# Editing an antibody Fv against ribosomal protein L11 methyltransferase

The target was the 50S ribosomal protein L11 methyltransferase from Actinomycetes, or possibly one domain of it.

Target sequence: MDVIEETVALGRGRELSILRPRDSEALLDEKAFEHEEFLPYWAELWPSGPALARALSGRSLGALRVVELGCGLGIPSIAAALRGARVLATDWSPEALRFTTLNARRNGVRVETALCSWSEPDVLVSRAPWHLVLASDVLYERRNVDGLLELLPRLVEGGDVLIADPGRPPAAAFLEGARREWCVRSFPDRASPRVSIHHLRRRAEPGPEG

The site was a surface of loops and helices, where many acidic side chains lay among aromatic residues, prolines and arginines. The binder was an antibody Fv.

Starting design: VH: QVQLQESGPGLVAPSQSLSITCTVSGFSLTKYYVNWVRQPPGKGLEWLGMISKDGFTYYNSALKSRLSISKDNSKSQVFLKMNSLHTDDTARYYCARQERENGLYWGQGTTLTVSS VL: DIVLTQSPASLSASVGETVTITCRASGNISIYLAWYQQKQGKSPQLLVYSAKRLADGVPSRFSGSGSGTQYSLKINSLQPEDFGSYYCQHQNYDYSTFGGGTKLEIK

Predicted structure:
């Protein structure tokens, strides 16, 4: 497969070397024609992944168990592994997992991968609780919103969730739905200011209903 | 047999509101995005916004304070509303189905004239 | 947001000639570019999607090419029915935008 090398800046002089398919259209026919729905292309370098990785790069994550939902090229998972985390990167696409493994090796870390859809989340739930859940650019339609709201409480008890999103309308719906069960703090990425990092922790008591 | 048909008021006075209906057939609004695009006389195409299969709306940032898009899946209808009309809003208005990979399949369009 | 710059804005050519219309993006848009033909008084019609794929029923004398920020539509051996306006379009998951158009006229 023909590939392109991209450099992803993490700040403080740190960077990742990331491979992606040169011509992402070569992968469209296999997935796009089996479904009638719009599919975000995992092989594209979306700004939310790098933004989430930057949010992780100044932290020490040693001994923490971290899971990424919708890992794509693996950028947030690799950043977490560089900070000492034990990472499971998950995606619905086997090719995304192959590139995540390849990219992890290029950056001197190991990242465990697993094929997973949110409708069959056994690999995620059976290994819960997680200390940190990562997701970038996964909120693009209603089923993703509803699926993530249902899934997240099953993945963390006292841990954290970090979600990066460029301000898409489904993400606003997710945050509105989340506020009863979760304390949410949001901050922009300095390098990609349209991207926000949403930090969620479980409430001790339910918040106000909406 | 995919079809999109726009219908609107034709002539509207400045400062009033526009409502255009796009009636679709041959596909389900629960499976496709629908876009709105306009074309002033003798000018190019301007994207106005879209509504997702799930009902999320996206707008041209320059116009979003005046635009509202909604739909009724059971009636196979998509609605465009625009407030505070100016004569510059005179154009042909199209709805278009978004294809899965990219690209648009267009309706016939309906002409709106904004004039005193 | 991405801005598309089409050139030329206007082009005169004779039947049988080959012409190329260009579309430059203000940032990397990968394969997310489409081309449309619009004849006078008609709706736009999809010619090319995903930068280089021909829509069903489009004659093979049309071809799309390009990647990154530079894209072209080529029309080989112009026919009388090819005169009209041409637009490029970028579709992002959040928005869409069009180039300014190219009017192709008979010389």
């Amino acid at each position: 497969m023909d590939v392109i090398e991209e450099t992803v800046a993490l700040g403080r002089g740190r960077e990742l070397s990331i491979l992606r398919p040169r011509d992402s259209e070569a992968l469209l026919d296999e997935k796009a024609f089996e479904h009638e729905e719009f599919l975000p292309y995992w092989a594209e370098l979306w700004p939310s992944g790098p933004a989430l990785a930057r949010a992780l790069s100044g932290r020490s994550l040693g001994a923490l168990r971290v899971v990424e939902l919708g890992c794509g090229l693996g950028i947030p998972s690799i950043a977490a592994a560089l900070r000492g985390a034990r990472v499971l990167a998950t995606d619905w696409s086997p090719e995304a997992l192959r590139f995540t493994t390849l990219n992890a090796r290029r950056n001197g870390v190991r990242v465990e991968t697993a094929l997973c859809s949110w409708s069959e989340p056994d690999v995620l739930v059976s290994r819960a609780p997680w200390h940190l859940v990562l997701a970038s650019d996964v909120l693009y339609e209603r089923r993703n919103v509803d699926g993530l709201l249902e899934l997240l409480p099953r993945l963390v008890e006292g841990g954290d969730v970090l979600i990066a999103d460029p301000g898409r309308p489904p993400a606003a719906a997710f945050l509105e739905g989340a506020r009863r069960e979760w304390c949410v703090r949001s901050f922009p990425d300095r390098a990609s200011p349209r991207v926000s990092i949403h930090h969620l922790r479980r409430r001790a008591e339910p918040g106000p209903e909406g | 047999q995919v079809q999109l048909q726009e219908s609107g008021p034709g002539l509207v006075a400045p400062s009033q509101s526009l409502s255009i209906t796009c009636t679709v057939s041959g596909f389900s609004l629960t499976k496709y995005y629908v876009n709105w695009v306009r074309q002033p006389p003798g000018k190019g195409l301007e994207w106005l916004g879209m509504i997702s299969k799930d009902g999320f709306t996206y707008y041209n940032s320059a116009l979003k304070s005046r635009l509202s898009i909604s739909k009724d899946n059971s009636k196979s209808q998509v609605f465009l509303k625009m407030n505070s009309l100016h004569t510059d809003d005179t154009a042909r208005y199209y709805c278009a189905r978004q294809e899965r990979e990219n690209g648009l399949y267009w309706g016939q369009g309906t002409t709106l004239t904004v004039s005193s | 947001d991405i801005v598309l710059t089409q050139s030329p804005a206007s082009l005169s050519a004779s039947v049988g000639e080959t012409v190329t219309i260009t579309c430059r993006a203000s940032g990397n848009i990968s394969i997310y570019l489409a081309w449309y033909q619009q004849k006078q008084g008609k709706s736009p019609q999809l010619l090319v999607y995903s930068a280089k794929r021909l829509a069903d029923g489009v004659p093979s004398r049309f071809s799309g090419s390009g990647s990154g920020t530079q894209y072209s539509l080529k029309i080989n051996s112009l026919q009388p029915e090819d005169f009209g306006s041409y637009y490029c379009q970028h579709q992002n998951y959040d928005y869409s935008t069009f180039g300014g158009g190219t009017k192709l006229e008979i010389k």

All structures and binding effects described here were predicted by a model, and none was measured experimentally. Binder residues carry the prefix H: for the heavy chain or L: for the light chain, and target residues have no prefix. Numbering is sequential along each chain and follows no antibody scheme.

In the starting design, CDR-H2 lay against E141, R142 and the helix bearing P169, while CDR-H3 met F33 and E37. CDR-L3 reached the region around Y41 and R168, and the other light-chain loops lay near E25. From the framework, L:D1 formed a salt bridge with R194. Each mutant was made from the best design up to that point, called the working design, and compared with it.

## 1. H:K53P

H:K53P, in CDR-H2, made the modelled interaction much weaker and was discarded. The lysine had formed a salt bridge with E141, whereas the mutant could not be placed reliably on the target. Proline has no charge to offer a glutamate and also restricts the backbone, so either the lost pairing or a distorted loop could have been responsible.

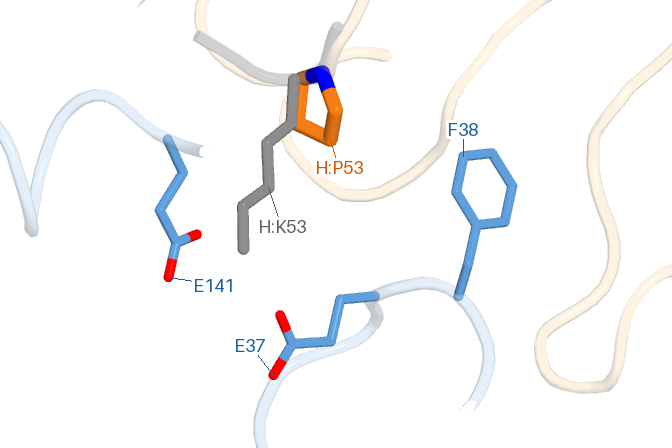
H:K53P with the old side chain in gray, the new one in orange, and target residues E37, F38 and E141 in blue. The close-ups each come from a single predicted structure, whose polar contacts are dashed; the description keeps to bonds found in a majority of the models.

## 2. L:Y32N

The CDR-L1 mutant L:Y32N ranked lower than the working design and was not kept. The tyrosine had only grazed Y41 and E44, and the mutant's binding geometry was uncertain. Such light contacts did not readily explain the loss, although the large ring may have supported neighboring loops in a way that asparagine could not.

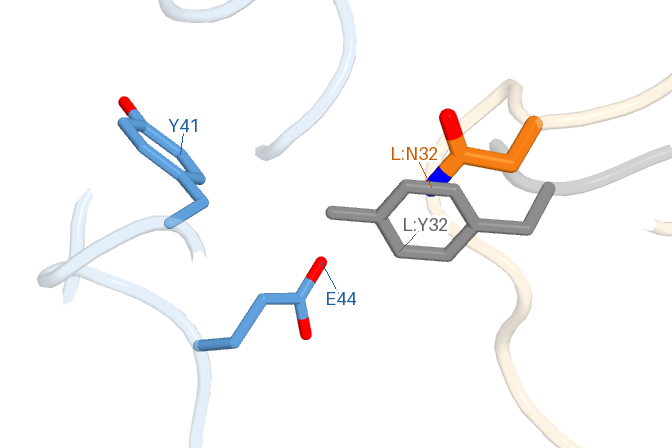
L:Y32N shown with target residues Y41 and E44.

## 3. H:F56M

H:F56M, in CDR-H2, was predicted to diminish binding sharply, so phenylalanine stayed. Its ring had rested against E141, R142, P169, P170 and A173, and no dependable complex emerged with methionine. Prolines, alanine and the carbon stems of charged residues can form a good seat for a flat ring. Methionine is also nonpolar but is narrow and flexible, which suggested that hydrophobicity alone was insufficient here.

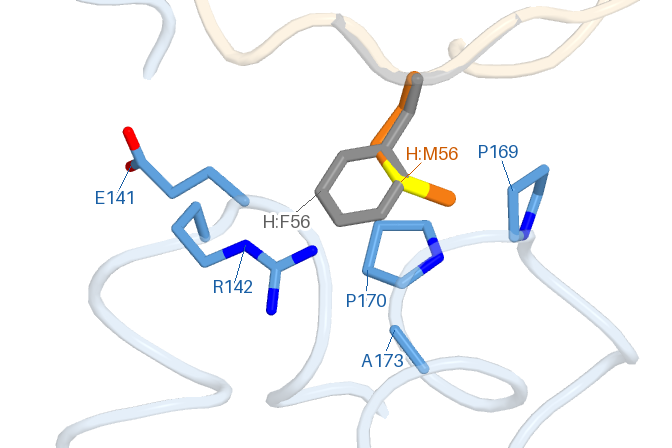
H:F56M laid onto the earlier design's pose, with target residues E141, R142, P169, P170 and A173.

## 4. H:T57K

The CDR-H2 edit H:T57K was computed to be favorable, and this mutant became the working design. Threonine and lysine both made only glancing contact with P169. The differences appeared elsewhere: H:R100 gained packing against F33, L:Y32 and L:Y93 settled against Y41, and L:Y93 lost its packing with F38 and P40.

An added positive charge may have suited this acidic target at a distance, or the interface may have shifted to a better fit. No direct contact of the lysine accounted for the gain.

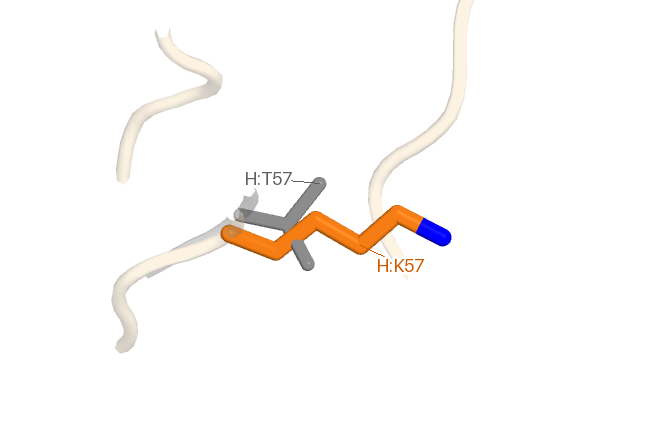
H:T57K, with no target residue near enough to be drawn.

## 5. H:F56E

H:F56E produced a far poorer predicted binder and was dropped. The ring's contacts with E141, R142, P169, P170 and A173 gave way to a complex too uncertain to interpret. Glutamate would have put a negative charge on a largely nonpolar patch, next to E141. Since uncharged methionine had also fared badly, loss of the aromatic ring was the simplest explanation for both mutants.

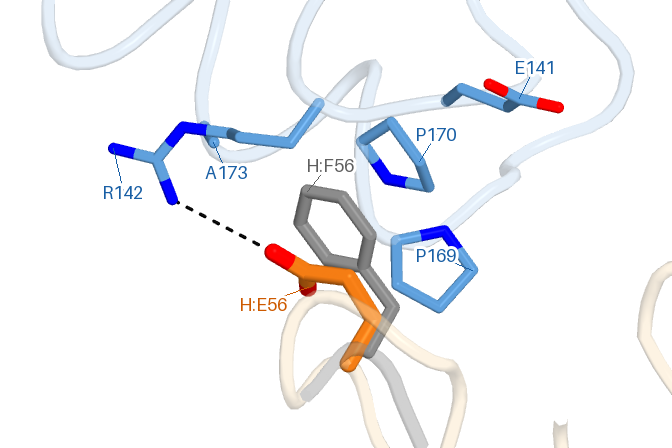
H:F56E among target residues E141, R142, P169, P170 and A173.

## 6. H:E101P

H:E101P, in CDR-H3, was predicted to boost binding and joined H:T57K in the working design. Proline lay against F33, as glutamate had. Around it, H:R100 formed a salt bridge with E37, H:Y33 came against E37, and L:Y93 regained its packing with F38.

Proline offers a nonpolar ring to an aromatic neighbor and limits the movement of a loop. Either property could have helped, as could the removal of a negative charge near the target's glutamates.

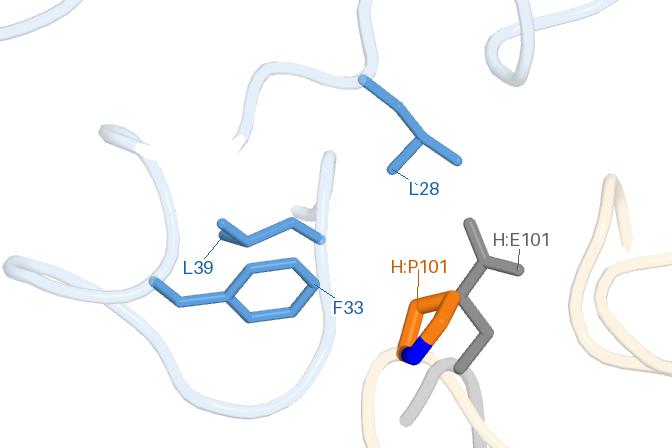
H:E101P shown with target residues L28, F33 and L39.

## 7. L:S50Y

With L:S50Y, in CDR-L2, predicted binding was essentially unchanged, and serine was retained. The serine had scarcely reached E25. The larger tyrosine leaned on L28 and hydrogen-bonded to the backbone of L39, but L:I31 lost its own packing against L28. The new contacts may therefore have been offset by the loss of an existing one.

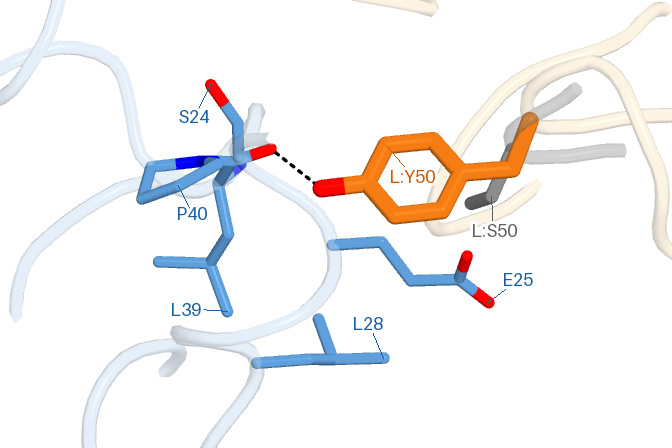
L:S50Y shown with target residues S24, E25, L28, L39 and P40.

## 8. L:Y93V

The CDR-L3 mutant L:Y93V ranked about level with the working design and was not adopted. By this stage the tyrosine lay against E37, F38, Y41 and Y140. Valine kept the aromatic partners and exchanged E37 for R168. A small branched side chain thus served about equally well, suggesting that the tyrosine's ring and hydroxyl gave little net advantage.

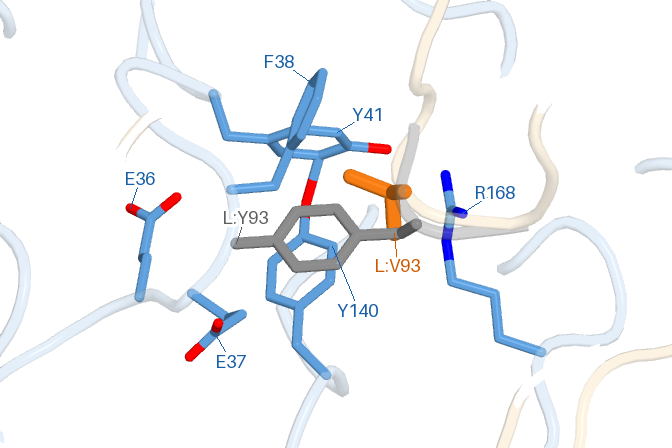
L:Y93V shown with target residues E36, E37, F38, Y41, Y140 and R168.

## 9. H:D54V

H:D54V, in CDR-H2, was computed to be strongly unfavorable, and the working design kept its aspartate. That residue sat close to the like charge of E141, but it also packed against R142 and hydrogen-bonded to its backbone. With valine, no trustworthy bound arrangement was found.

The hydrogen bond, or aspartate's ability to fit tight turns that disfavor valine, probably outweighed any repulsion. An apparent charge conflict was a poor guide to the residue's overall value.

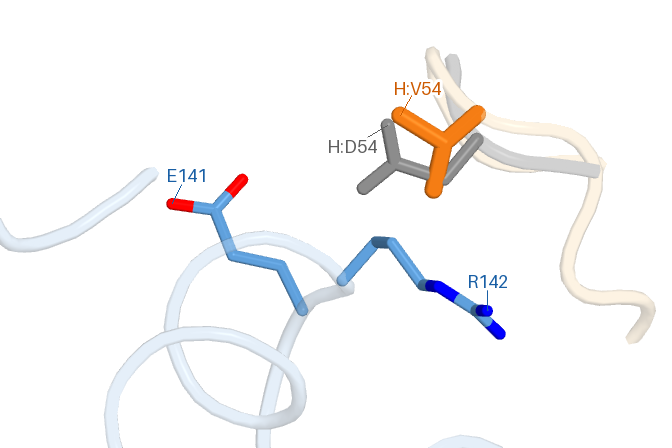
H:D54V beside target residues E141 and R142.

## 10. L:Y93K

L:Y93K left the modelled interaction about as strong as before and was not carried forward. Like valine, lysine preserved the packing with F38, Y41 and Y140 and touched R168 in place of E37. It formed no salt bridge despite the acidic surroundings. Its carbon chain probably stood in for the ring as a packing surface.

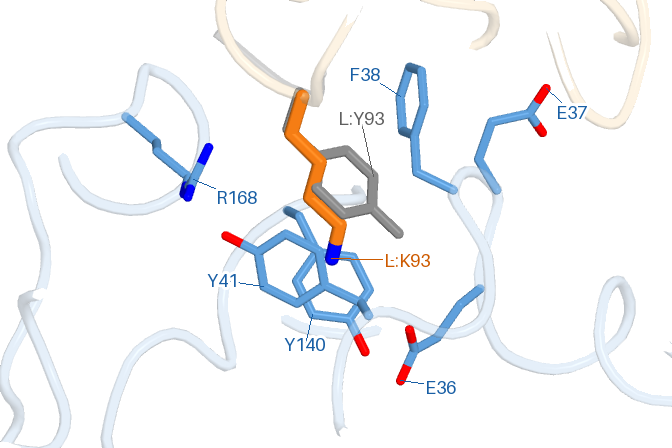
L:Y93K shown with target residues E36, E37, F38, Y41, Y140 and R168.

## 11. L:D94S

The CDR-L3 edit L:D94S was computed to be roughly neutral, so the working design stood. Aspartate had packed against R168 and formed a salt bridge with it, whereas serine made a hydrogen bond to the same arginine. L:Y32 gained contact with W46 and L:Y93 with R168, while L:I31 lost L28. The charge pair seemed replaceable, though these other shifts may have compensated for it.

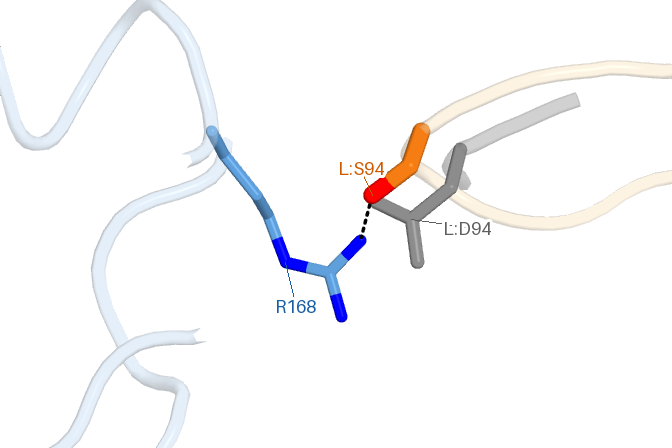
L:D94S beside target residue R168.

## 12. L:Y93P

The modelled interaction got stronger with L:Y93P, which entered the working design alongside H:T57K and H:E101P. Proline kept Y41 and Y140, gave up E37 and F38, and reached W46. The heavy chain's contacts shifted too. H:Y33 moved from E37 to E36, H:K53 gained a salt bridge with E36, and H:R100 lost its bridge to E37 while gaining a hydrogen bond to the backbone of E34. H:Q98 ceased to pack against F38.

Valine and lysine had made little difference here, so simply removing tyrosine was unlikely to be the cause. Proline may have held CDR-L3 in a shape that fitted the aromatic cluster.

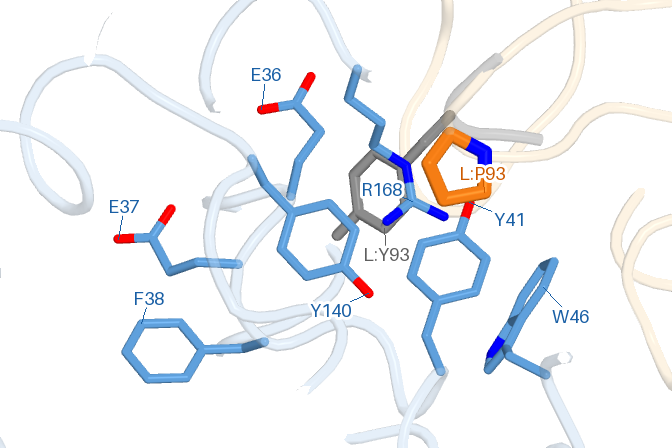
L:Y93P shown with target residues E36, E37, F38, Y41, W46, Y140 and R168.

## 13. L:P93M

L:P93M gave a poorer predicted binder, and proline remained. Methionine touched F38, Y41, Y140 and R168 and made a backbone hydrogen bond with Y41, but it lost W46. H:R100 returned to E37 and let go of E34, and the bridge from H:K53 to E36 disappeared. This partial reversal supported the idea that the favored arrangement depended on proline's compact, constrained ring.

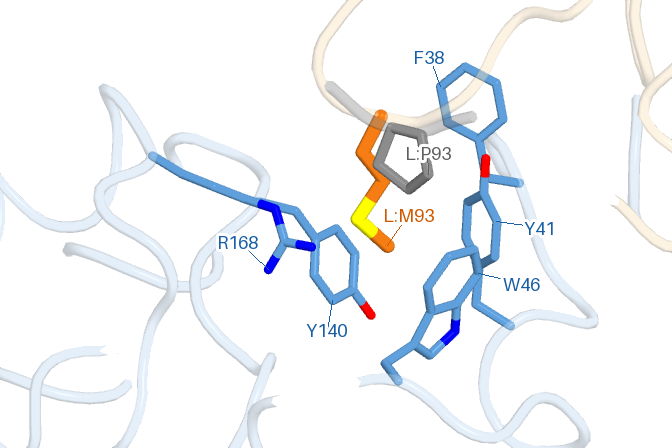
L:P93M shown with target residues F38, Y41, W46, Y140 and R168.

## 14. H:P101T

In CDR-H3, H:P101T was predicted to diminish binding and was set aside. Proline by now contacted both L28 and F33, while threonine kept only F33. H:Y33 and H:K53 lost their interactions with E36, and H:R100 lost its hydrogen bond to E34, although L:R53 gained packing against E25.

Threonine is also uncharged, so proline's value probably went beyond removing the original glutamate's charge. Its shape or rigidity seemed to matter.

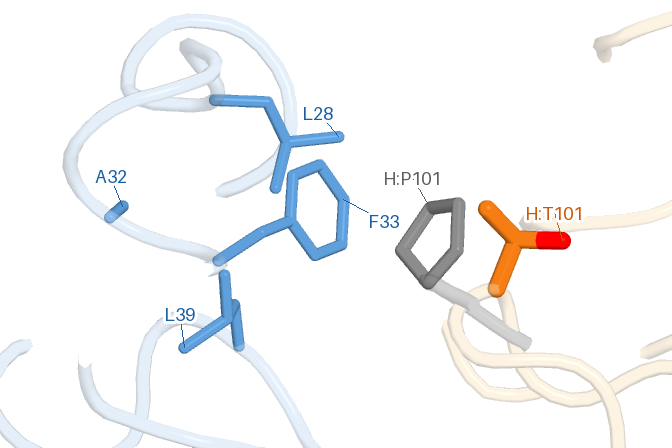
H:P101T shown with target residues L28, A32, F33 and L39.

## 15. H:Y33N

The CDR-H1 mutant H:Y33N ranked about the same as the working design, which was left unchanged. Tyrosine's packing against E36 was replaced by a hydrogen bond from asparagine, while H:K53 and H:R100 both lost their salt bridges to E36. Either the new bond made up for those losses or the bridges had contributed little.

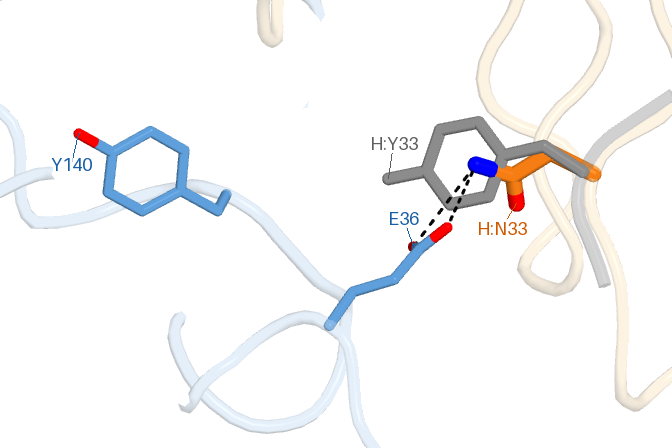
H:Y33N shown with target residues E36 and Y140.

## The final design

The best design overall carried H:T57K, H:E101P and L:Y93P. It ranked far higher than the starting design, and its interface was predicted with confidence.

Final design: VH: QVQLQESGPGLVAPSQSLSITCTVSGFSLTKYYVNWVRQPPGKGLEWLGMISKDGFKYYNSALKSRLSISKDNSKSQVFLKMNSLHTDDTARYYCARQERPNGLYWGQGTTLTVSS VL: DIVLTQSPASLSASVGETVTITCRASGNISIYLAWYQQKQGKSPQLLVYSAKRLADGVPSRFSGSGSGTQYSLKINSLQPEDFGSYYCQHQNPDYSTFGGGTKLEIK

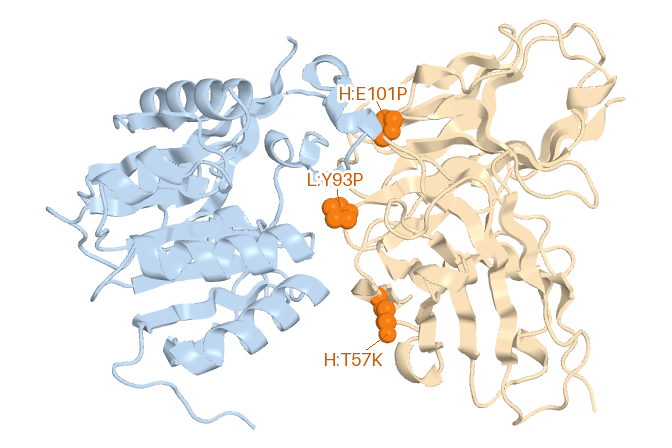
The whole final complex, with the target in pale blue, the binder in pale orange, and the side chains that differ from the start as orange spheres.

## What the predictions favored at this target

CDR-H2 held the most sensitive positions tested. The predictions favored an aromatic ring at H:56 against the P169, P170 and A173 patch, lysine at H:53 to pair with E141, and aspartate at H:54 to bond with the backbone of R142. Lysine was preferred to threonine at H:57, despite making little direct contact.

Both CDR3 loops did best with proline against nonpolar surfaces: H:P101 on L28 and F33, and L:P93 on Y41, W46 and Y140. L:Y32 added a ring against Y41 and E44. Around these, H:R100, L:K52 and L:R53 paired with E36, D23 and E25, respectively, although no edit tested those positions directly.

The edits to avoid, by these predictions, were those that removed the ring at H:56 or L:32, put proline at H:53 or valine at H:54, or exchanged either CDR3 proline for a more flexible residue. H:33, L:50 and L:94 each tolerated the alternative tried, but a new hydrogen bond at those positions brought no clear gain in predicted binding.